# Shaping a minibinder against an HTH marR-type domain-containing protein

Our target was an HTH marR-type domain-containing protein: MSNRIQIIEEILHAFHTIRNITKTKAASLGHQNHITHSQWFVLTIIEHFKKTSIKHIAESMEMSSSAATQLVDGLVQNGYVTRQEDPNDRRSVQIEISPKGKKYIVTTKERRIVEMAEIFDALTDKELEEFVQLFKKITSKFSNKKS

We began with this minibinder: SDDSEFYVDLARILAEFAFDLMFRIYEEAKKKGDDEALEEVQRILRQLYRAYQKIVDNAKNLNKENEEKIEEGLLEILLIILEASSILEEVRSQ

Predicted complex (target, then binder):
Amino acid sequence: MSNRIQIIEEILHAFHTIRNITKTKAASLGHQNHITHSQWFVLTIIEHFKKTSIKHIAESMEMSSSAATQLVDGLVQNGYVTRQEDPNDRRSVQIEISPKGKKYIVTTKERRIVEMAEIFDALTDKELEEFVQLFKKITSKFSNKKS
Amino acid sequence: SDDSEFYVDLARILAEFAFDLMFRIYEEAKKKGDDEALEEVQRILRQLYRAYQKIVDNAKNLNKENEEKIEEGLLEILLIILEASSILEEVRSQ
């Protein structure tokens, strides 16, 4: 516990250095935000789980079904998701990502990855691979349960 | 501001990594009929939302107190990633 927290604190300390680097780059690139932060989270749930429901979204975000419906309605209006009623249960609605929504997620994810790759320019490919192996070693240690 | 956008972008990068892990757990758990692992995915997803919302809310107006809350949220996402990685290994080993 305490060793793991110390390691994570060292990572968080490095954020100040990373922030200064990306602050210079971000000022030159500009940012576009076409949906709200809550809508982004909902869209990302839908994209990853392929099909989902208002109930699943509401439970995931600890909100009422009516609030989840309002968030999804905005995404439907903008063409990012589609909904279909279950013919056997009129209250069960399936929510799927549209081609437009998928393109939005892919495009914005690619842009963020490019920006992140610039942060790792200080590392060689070998050093980056070693970084990943250290992460795997940490997760392997915590996967060993007592029972 | 630029600092606000940095924290939100970082949170989204980390959250997408957590989402990828959660989907891999979900796929394995569904294939194997592991209802306990499916419940773990739902629990982790709620924790991820709480951490993400904490970061977004505090990034609106950066001061020392709000930056501490953002760092707490980022730490929570990192811990979620580590936990999800462990659960994925457990589900795959069955």

Every structure and binding outcome here was predicted by computation, and none was measured.

## The N-terminal loop and the binder's helices

The first candidate combined E5->D and F23->A. In the binder's opening loop, E5 lay against the target's H31, while F23 in helix 1 covered the target's H48 and F49. Following these substitutions, the complex was predicted to be more stable, and this became the running best. The binder shifted, D5 formed a salt bridge with target R19, and A23 still touched target H48. The new charge pair may have helped, or the smaller alanine may have let the helix resettle.

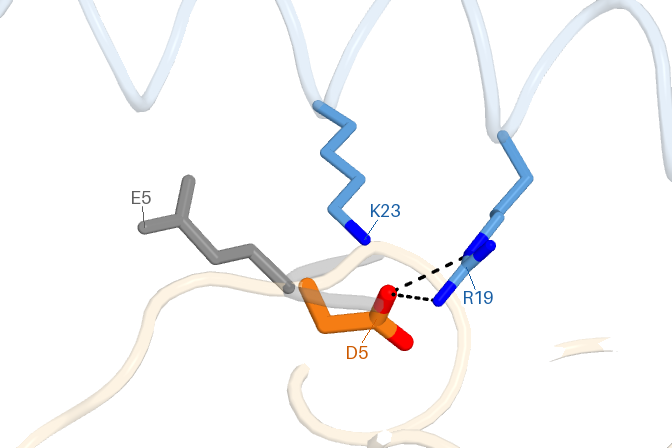
E5->D near target R19 and K23, with the old binder laid onto the new pose, the old side chain gray, the new one orange and target residues blue. These views use one predicted model apiece and draw its polar contacts as dashes; a bond that most other predictions lack is treated as absent in the text.

Next came E67->D and E89->D in helix 3. E67 had hydrogen-bonded to the target's H16, and E89 had no lasting partner. For this variant, the modelled interface bound about as well, so the running best stood. D67 paired with target R19 instead, plausibly trading one polar contact for another of similar worth.

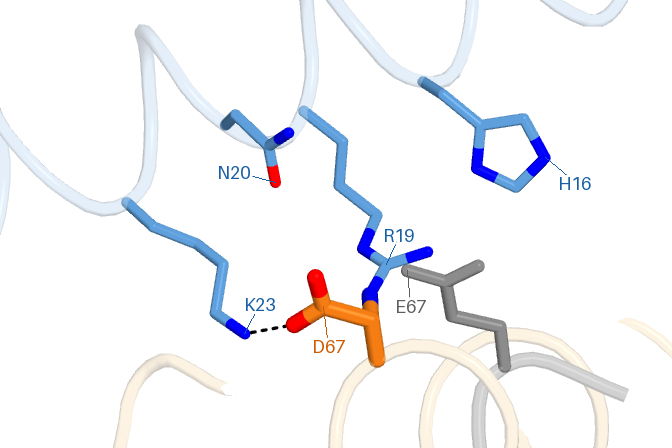
E67->D beside target H16, R19, N20 and K23.

Now consider Y7->L and D9->Y in helix 1, with R46->H and Y49->F in helix 2. On the target, Y7 had hydrogen-bonded to H16, D9 had touched R112, R46 had lain along E59, S60 and E62, and Y49 had met F41 and M61. Our model estimated that the set diminished binding, and it was dropped. L7 still packed against the target but could not form the tyrosine's hydrogen bond, and H46 lost target E59. Giving up a positive charge beside that acidic patch may have contributed.

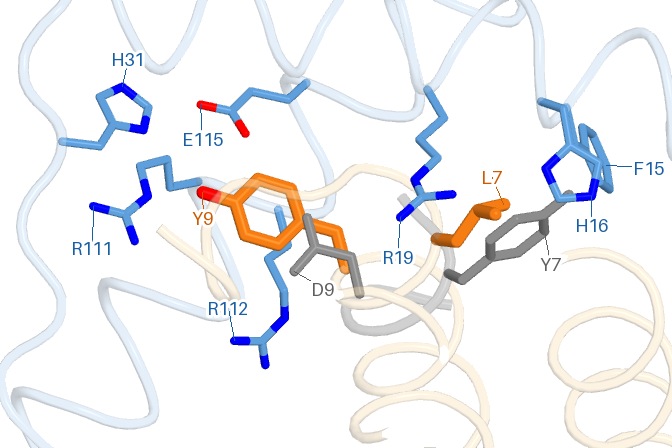
Y7->L and D9->Y among target F15, H16, R19, R112 and E115.

The next candidate carried D9->N, F19->I, Q42->Y and K60->E. In helix 1, D9 sat near the target's similarly charged E115, and F19 rested on the target's F41, T44, I45 and H48. Q42 in helix 2 hydrogen-bonded to target S60, while loop residue K60 had no regular contact. With these substitutions, the binder likely ranked above the running best in predicted binding, and it took over that role.

N9 now hydrogen-bonded to target E115 and touched target M116. I19 kept the same neighbours, Y42 leaned on target H56 and E59, and E60 only grazed target R19. Turning a repulsion into a hydrogen bond is an attractive explanation, though no substitution was tested alone.

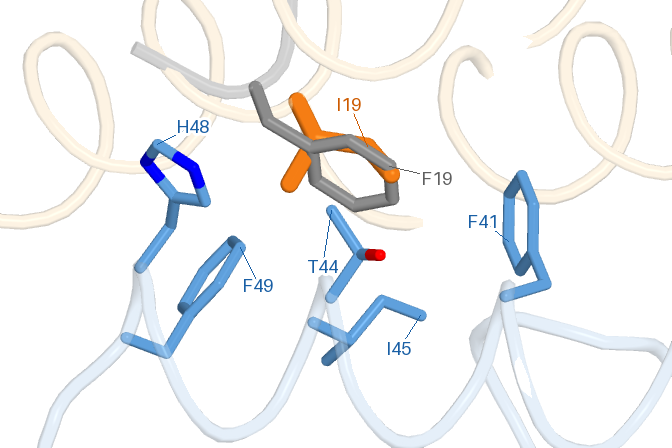
F19->I against target F41, T44, I45, H48 and F49.

## Around the target's H37 and W40

From that design came R12->Y in helix 1 and Y52->F in helix 2. R12 had hydrogen-bonded to target H37 and touched target W40 and the similarly charged R112. Y52 had bonded to the backbone of that same histidine. The thing to know about this pair is that it left the predicted interaction about where it was, so it was not kept. Y12 preserved its hydrogen bond, and F52 still packed against target H37, W40 and F41, suggesting that the hydroxyl at binder position 52 was dispensable.

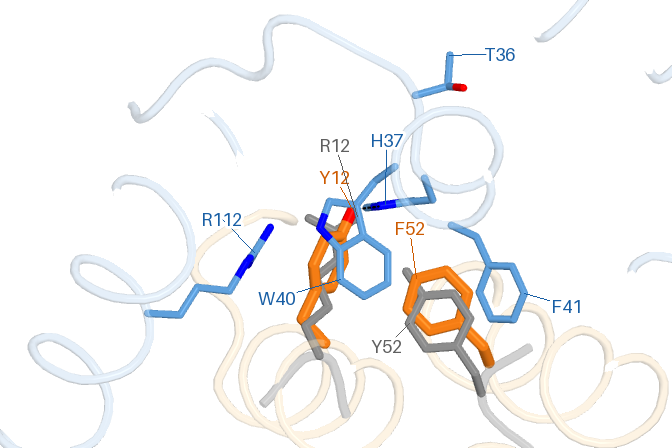
R12->Y and Y52->F around target H37, W40, F41 and R112.

Another candidate joined R12->Y and Y52->F to E16->D and R46->A. E16 in helix 1 had formed salt bridges with target K109 and R112, and R46 had bonded to the backbones of target E59 and S60. Introduce all four, and what you got was no real shift in predicted binding. D16 retained the bridge to target K109, and A46 kept the main-chain bond to target S60, which perhaps sufficed.

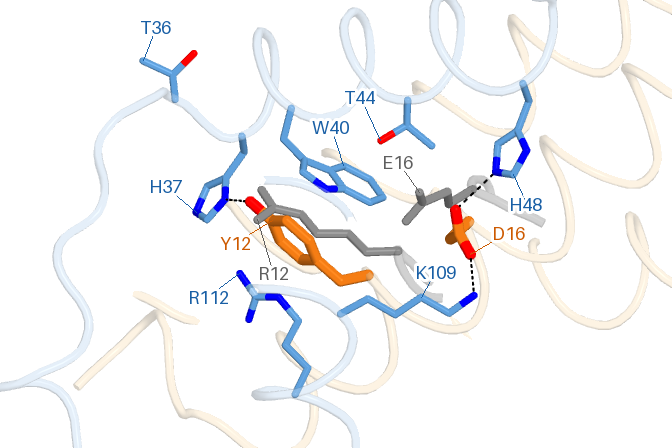
E16->D and R12->Y with target H37, W40, H48, K109 and R112.

Then came D2->Q, S4->K and N61->E in the loops, together with Y52->D. D2 had brushed target H37, S4 had hydrogen-bonded to target R111, N61 had no stable partner, and Y52 had nestled among target H37, W40 and F41. Following these substitutions, the modelled complex was less stable, and the running best stayed. K4 lost its hydrogen bond, and D52 reached only the histidine. Since phenylalanine had been tolerated there, losing the aromatic ring was a likely cause.

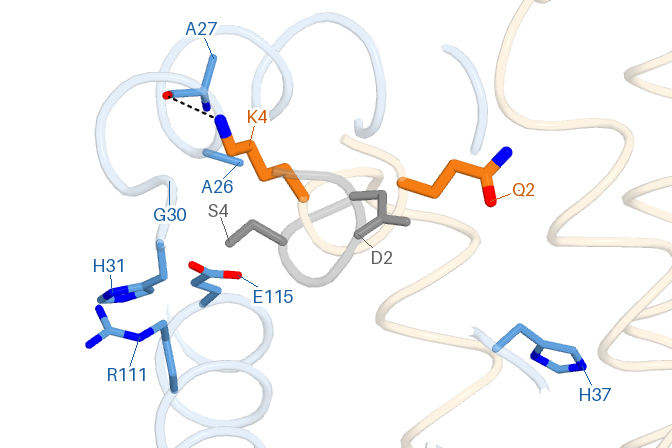
S4->K and D2->Q near target A26, H31, H37 and R111.

What about S1->D, R12->K, E16->D and Y52->F? At the binder's tip, S1 had just skimmed target A26, and the other three had all touched target W40. For this variant, the interface was predicted to bind much the same, and nothing was carried forward. D1 made a backbone hydrogen bond to target N33, while K12 reproduced the arginine's contacts. The helical substitutions conserved charge or ring, which probably explains the small effect.

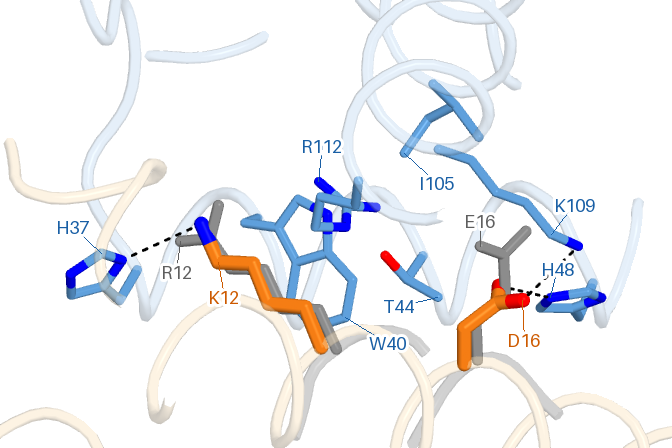
E16->D and R12->K with target H37, W40, H48, K109 and R112.

## The rim of the interface

The following candidate paired A59->P, at the end of helix 2, with E67->L. The backbone of A59 had hydrogen-bonded to target R19, and E67 had rested on target H16. Our model estimated that the pair left binding essentially unchanged. P59 lost contact, but the backbone of binder E60 picked up target R19 and K23, possibly compensating. L67 stayed against the histidine.

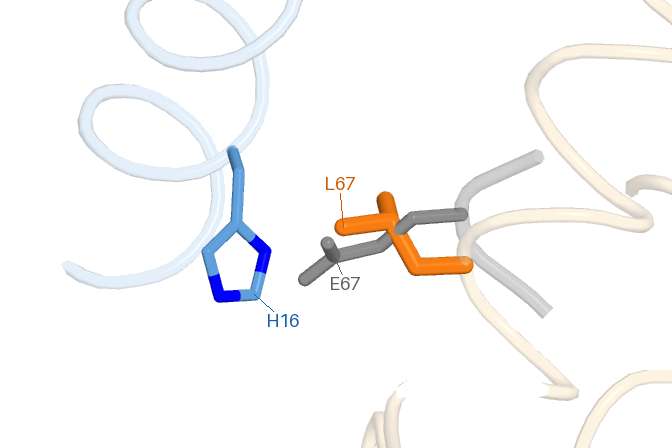
E67->L beside target H16.

K30->E in helix 1 and E68->K in helix 3 reversed two charges, neither in sustained contact with the target. With both, the binder likely ranked alongside the running best in predicted binding, and did not replace it. The new side chains also stayed clear of the target, presumably too distant to matter.

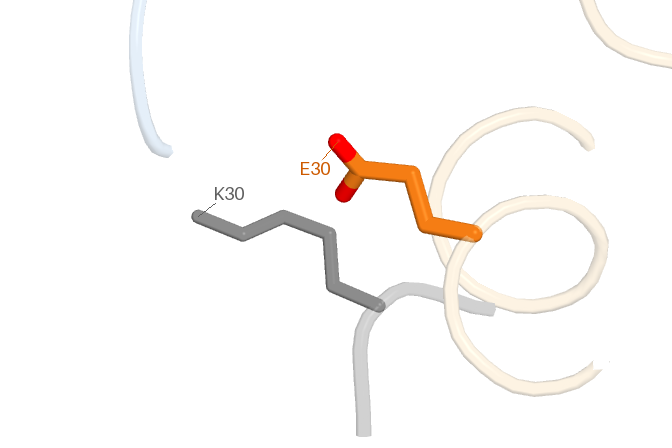
K30->E, with no target residue close enough to be drawn.

## Along helix 1

Now take N9->V, I19->Y, Y49->F and L82->W. N9 and Y49 had hydrogen-bonded to target E115 and S38, respectively. I19 had sat against target F41, T44, I45 and H48, and L82 in helix 3 had touched target F142. The thing to know about this set is that it greatly weakened the predicted interaction, and it was discarded. Both hydrogen bonds vanished, and V9 lost target M116, although W82 gained a bond to the target's backbone. Y19 kept the same neighbours but may have crowded them, adding to the polar losses.

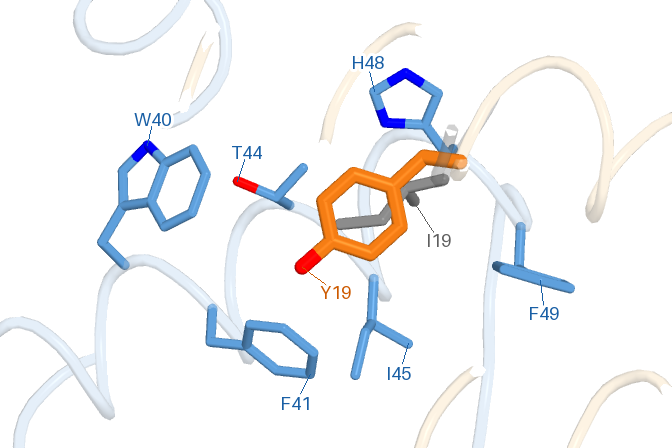
I19->Y among target W40, F41, T44, I45, H48 and F49.

Next were S4->D, Y7->P, R12->Q and L45->K. S4, Y7 and R12 had hydrogen-bonded to target R111, H16 and H37, respectively, and L45 in helix 2 had lain against target F49 and S60. Introduce these, and what you got was a steep decline in predicted binding. All three bonds disappeared, P7 touched only target R19, and K45 brought a charge against target I45 and F49. Proline may have disturbed helix 1, and lysine probably suited that oily surface poorly.

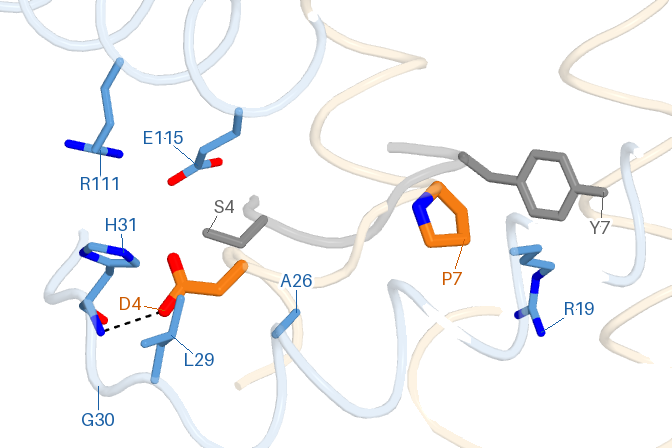
S4->D and Y7->P near target R19, A26, H31 and R111.

Another candidate carried Y7->H, R12->P, E16->Y and E71->M. Y7 and helix 3's E71 had both hydrogen-bonded to target H16, R12 had bonded to target H37, and E16 had bridged target K109 and R112. Following these substitutions, the computed complex was far less stable than the running best. The binder moved, H7 and M71 lost their hold on the target, and Y16 could form no salt bridge. A proline within helix 1 plausibly compounded those losses by distorting the backbone.

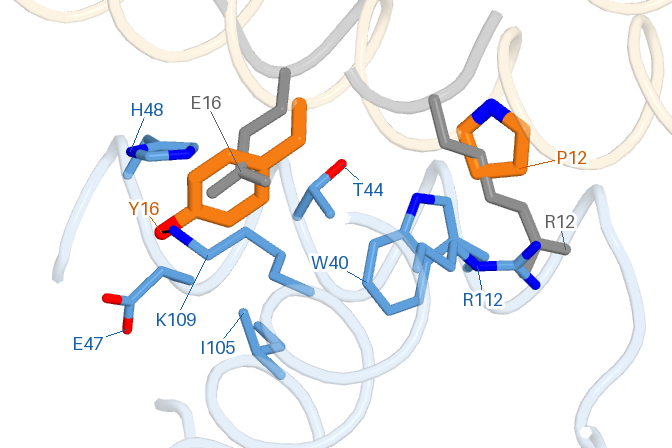
E16->Y and R12->P with target W40, H48, I105, K109 and R112.

Then D5->Y was tried with R12->Y, E16->D and Y52->F. D5 had held the salt bridge to target R19, while the others had surrounded target W40. For this variant, the modelled interface bound about equally well, so the running best remained. The binder repositioned, and Y5 hydrogen-bonded to target R111 and E115. Binder D3 took over the bridge to target R19, suggesting that this loop could rearrange to compensate.

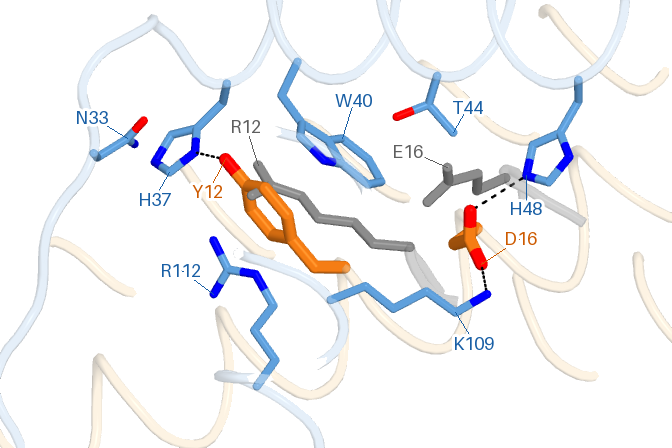
E16->D and R12->Y near target N33, H37, W40, K109 and R112.

## Helix 2 and its neighbours

R12->Y appeared again, now with Q53->M in helix 2. R12 had bonded to target H37, and Q53 had scarcely reached target S38. Our model estimated that the pair did not appreciably change binding. Both new side chains touched target H37, and Y12 also bonded to target N33. However, binder E16 lost its bridge to target R112, so gains and losses may have cancelled.

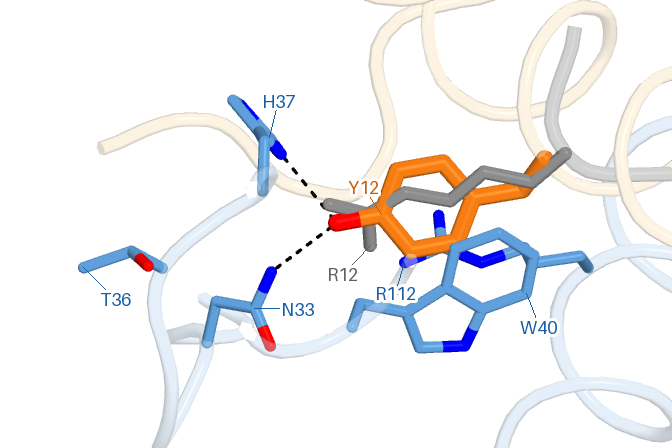
R12->Y beside target N33, H37, W40 and R112.

Consider next F6->Q, E16->D, Y26->I and L45->T. F6 in helix 1 had nestled among target F15, I18, R19, M116 and I119. E16 had bridged target K109 and R112, and Y26 and L45 had both touched target F49. With these substitutions, the binder likely ranked far below the running best in predicted binding. It shifted, Q6 left the hydrophobic patch, T45 lost target F49, and D16 sat near the target's acidic E47. Because E16->D had been tolerated elsewhere, lost hydrophobic packing seemed the likelier cause.

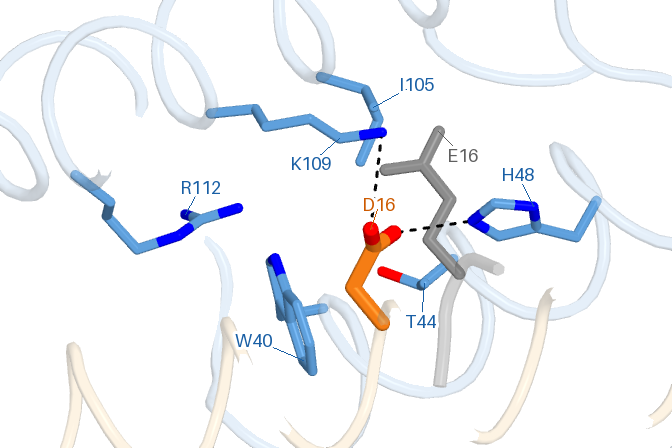
E16->D among target W40, T44, H48, K109 and R112.

Y7->D came with Y52->F. Y7 had spread across target F15, H16 and R19, and Y52 across target H37, W40 and F41. The thing to know about this pair is that it left the predicted interaction largely alone, and it was not adopted. F52 kept its packing, while D7 formed a salt bridge with target R19, perhaps offsetting the lost ring and the bridge that binder D5 gave up.

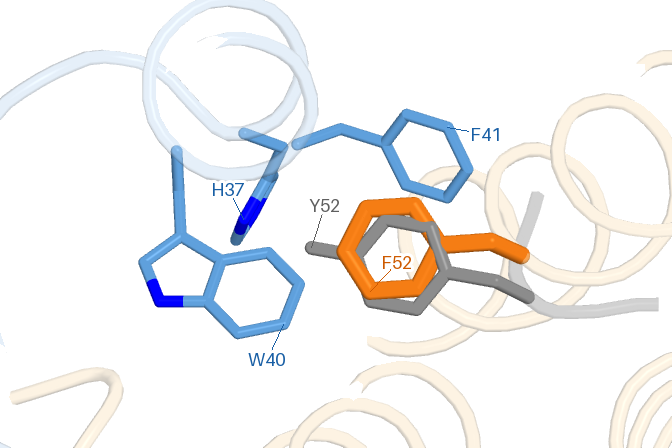
Y52->F against target H37, W40 and F41.

R46->A was also paired with E67->R. R46 had lain along target E59, S60 and E62, and E67 against target H16. Introduce both, and what you got was no clear shift in predicted binding. A46 kept its backbone bond to target S60, and R67 still touched the histidine. Alanine's acceptability suggested that lost charge at binder position 46 did not by itself explain the earlier result involving R46->H.

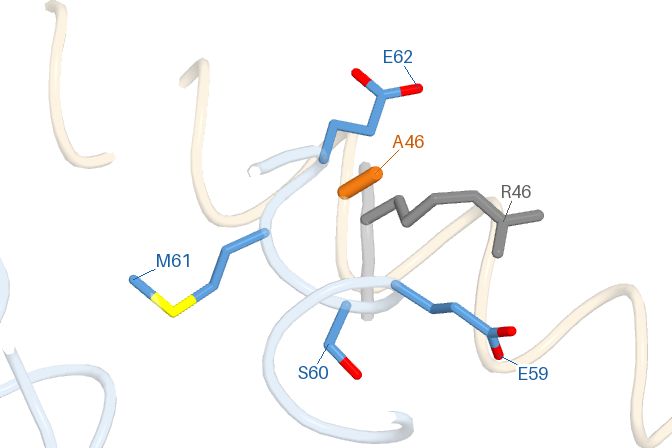
R46->A beside target E59, S60, M61 and E62.

## The whole interface

The overall best was the fourth candidate, predicted to bind far better than the start, with a confidently modelled interface. It carried E5->D, D9->N, F19->I, F23->A, Q42->Y and K60->E.

Here is its sequence: SDDSDFYVNLARILAEFAIDLMARIYEEAKKKGDDEALEEVYRILRQLYRAYQKIVDNAENLNKENEEKIEEGLLEILLIILEASSILEEVRSQ

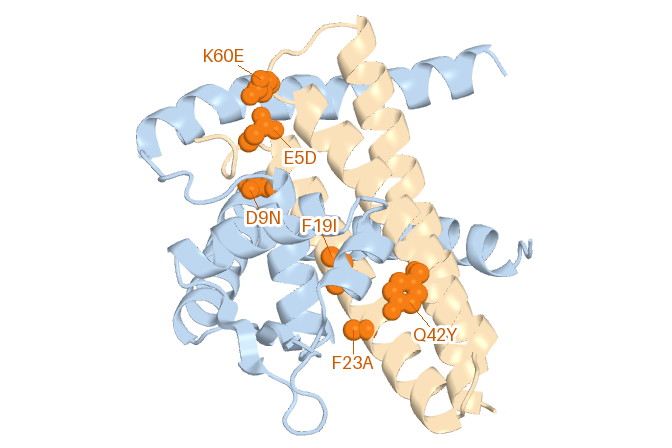
The whole final complex, with the target pale blue, the binder pale orange and side chains that differ from the start as orange spheres.

So what did this target want? Substitutions always came in groups, so lessons about single positions remain inferences. The predictions favored hydrophobic side chains at binder positions 6, 19 and 45, facing the target's F15, F41 and F49 patches, and an aromatic ring at 52 beside target W40. Around those, they favored a neutral hydrogen-bonding residue at 9 near target E115, an acid at 16 for target K109, and an acid near the N-terminus for target R19. Alanine at 23 and tyrosine at 42 accompanied the gains, while binder positions 12, 46 and 67 accepted some variety.

The predictions disfavored candidates that put proline in helix 1, polar residues at 6 or 45, or aspartate at 52, as well as the one that combined tyrosine at 19 with lost hydrogen bonds at 9 and 49.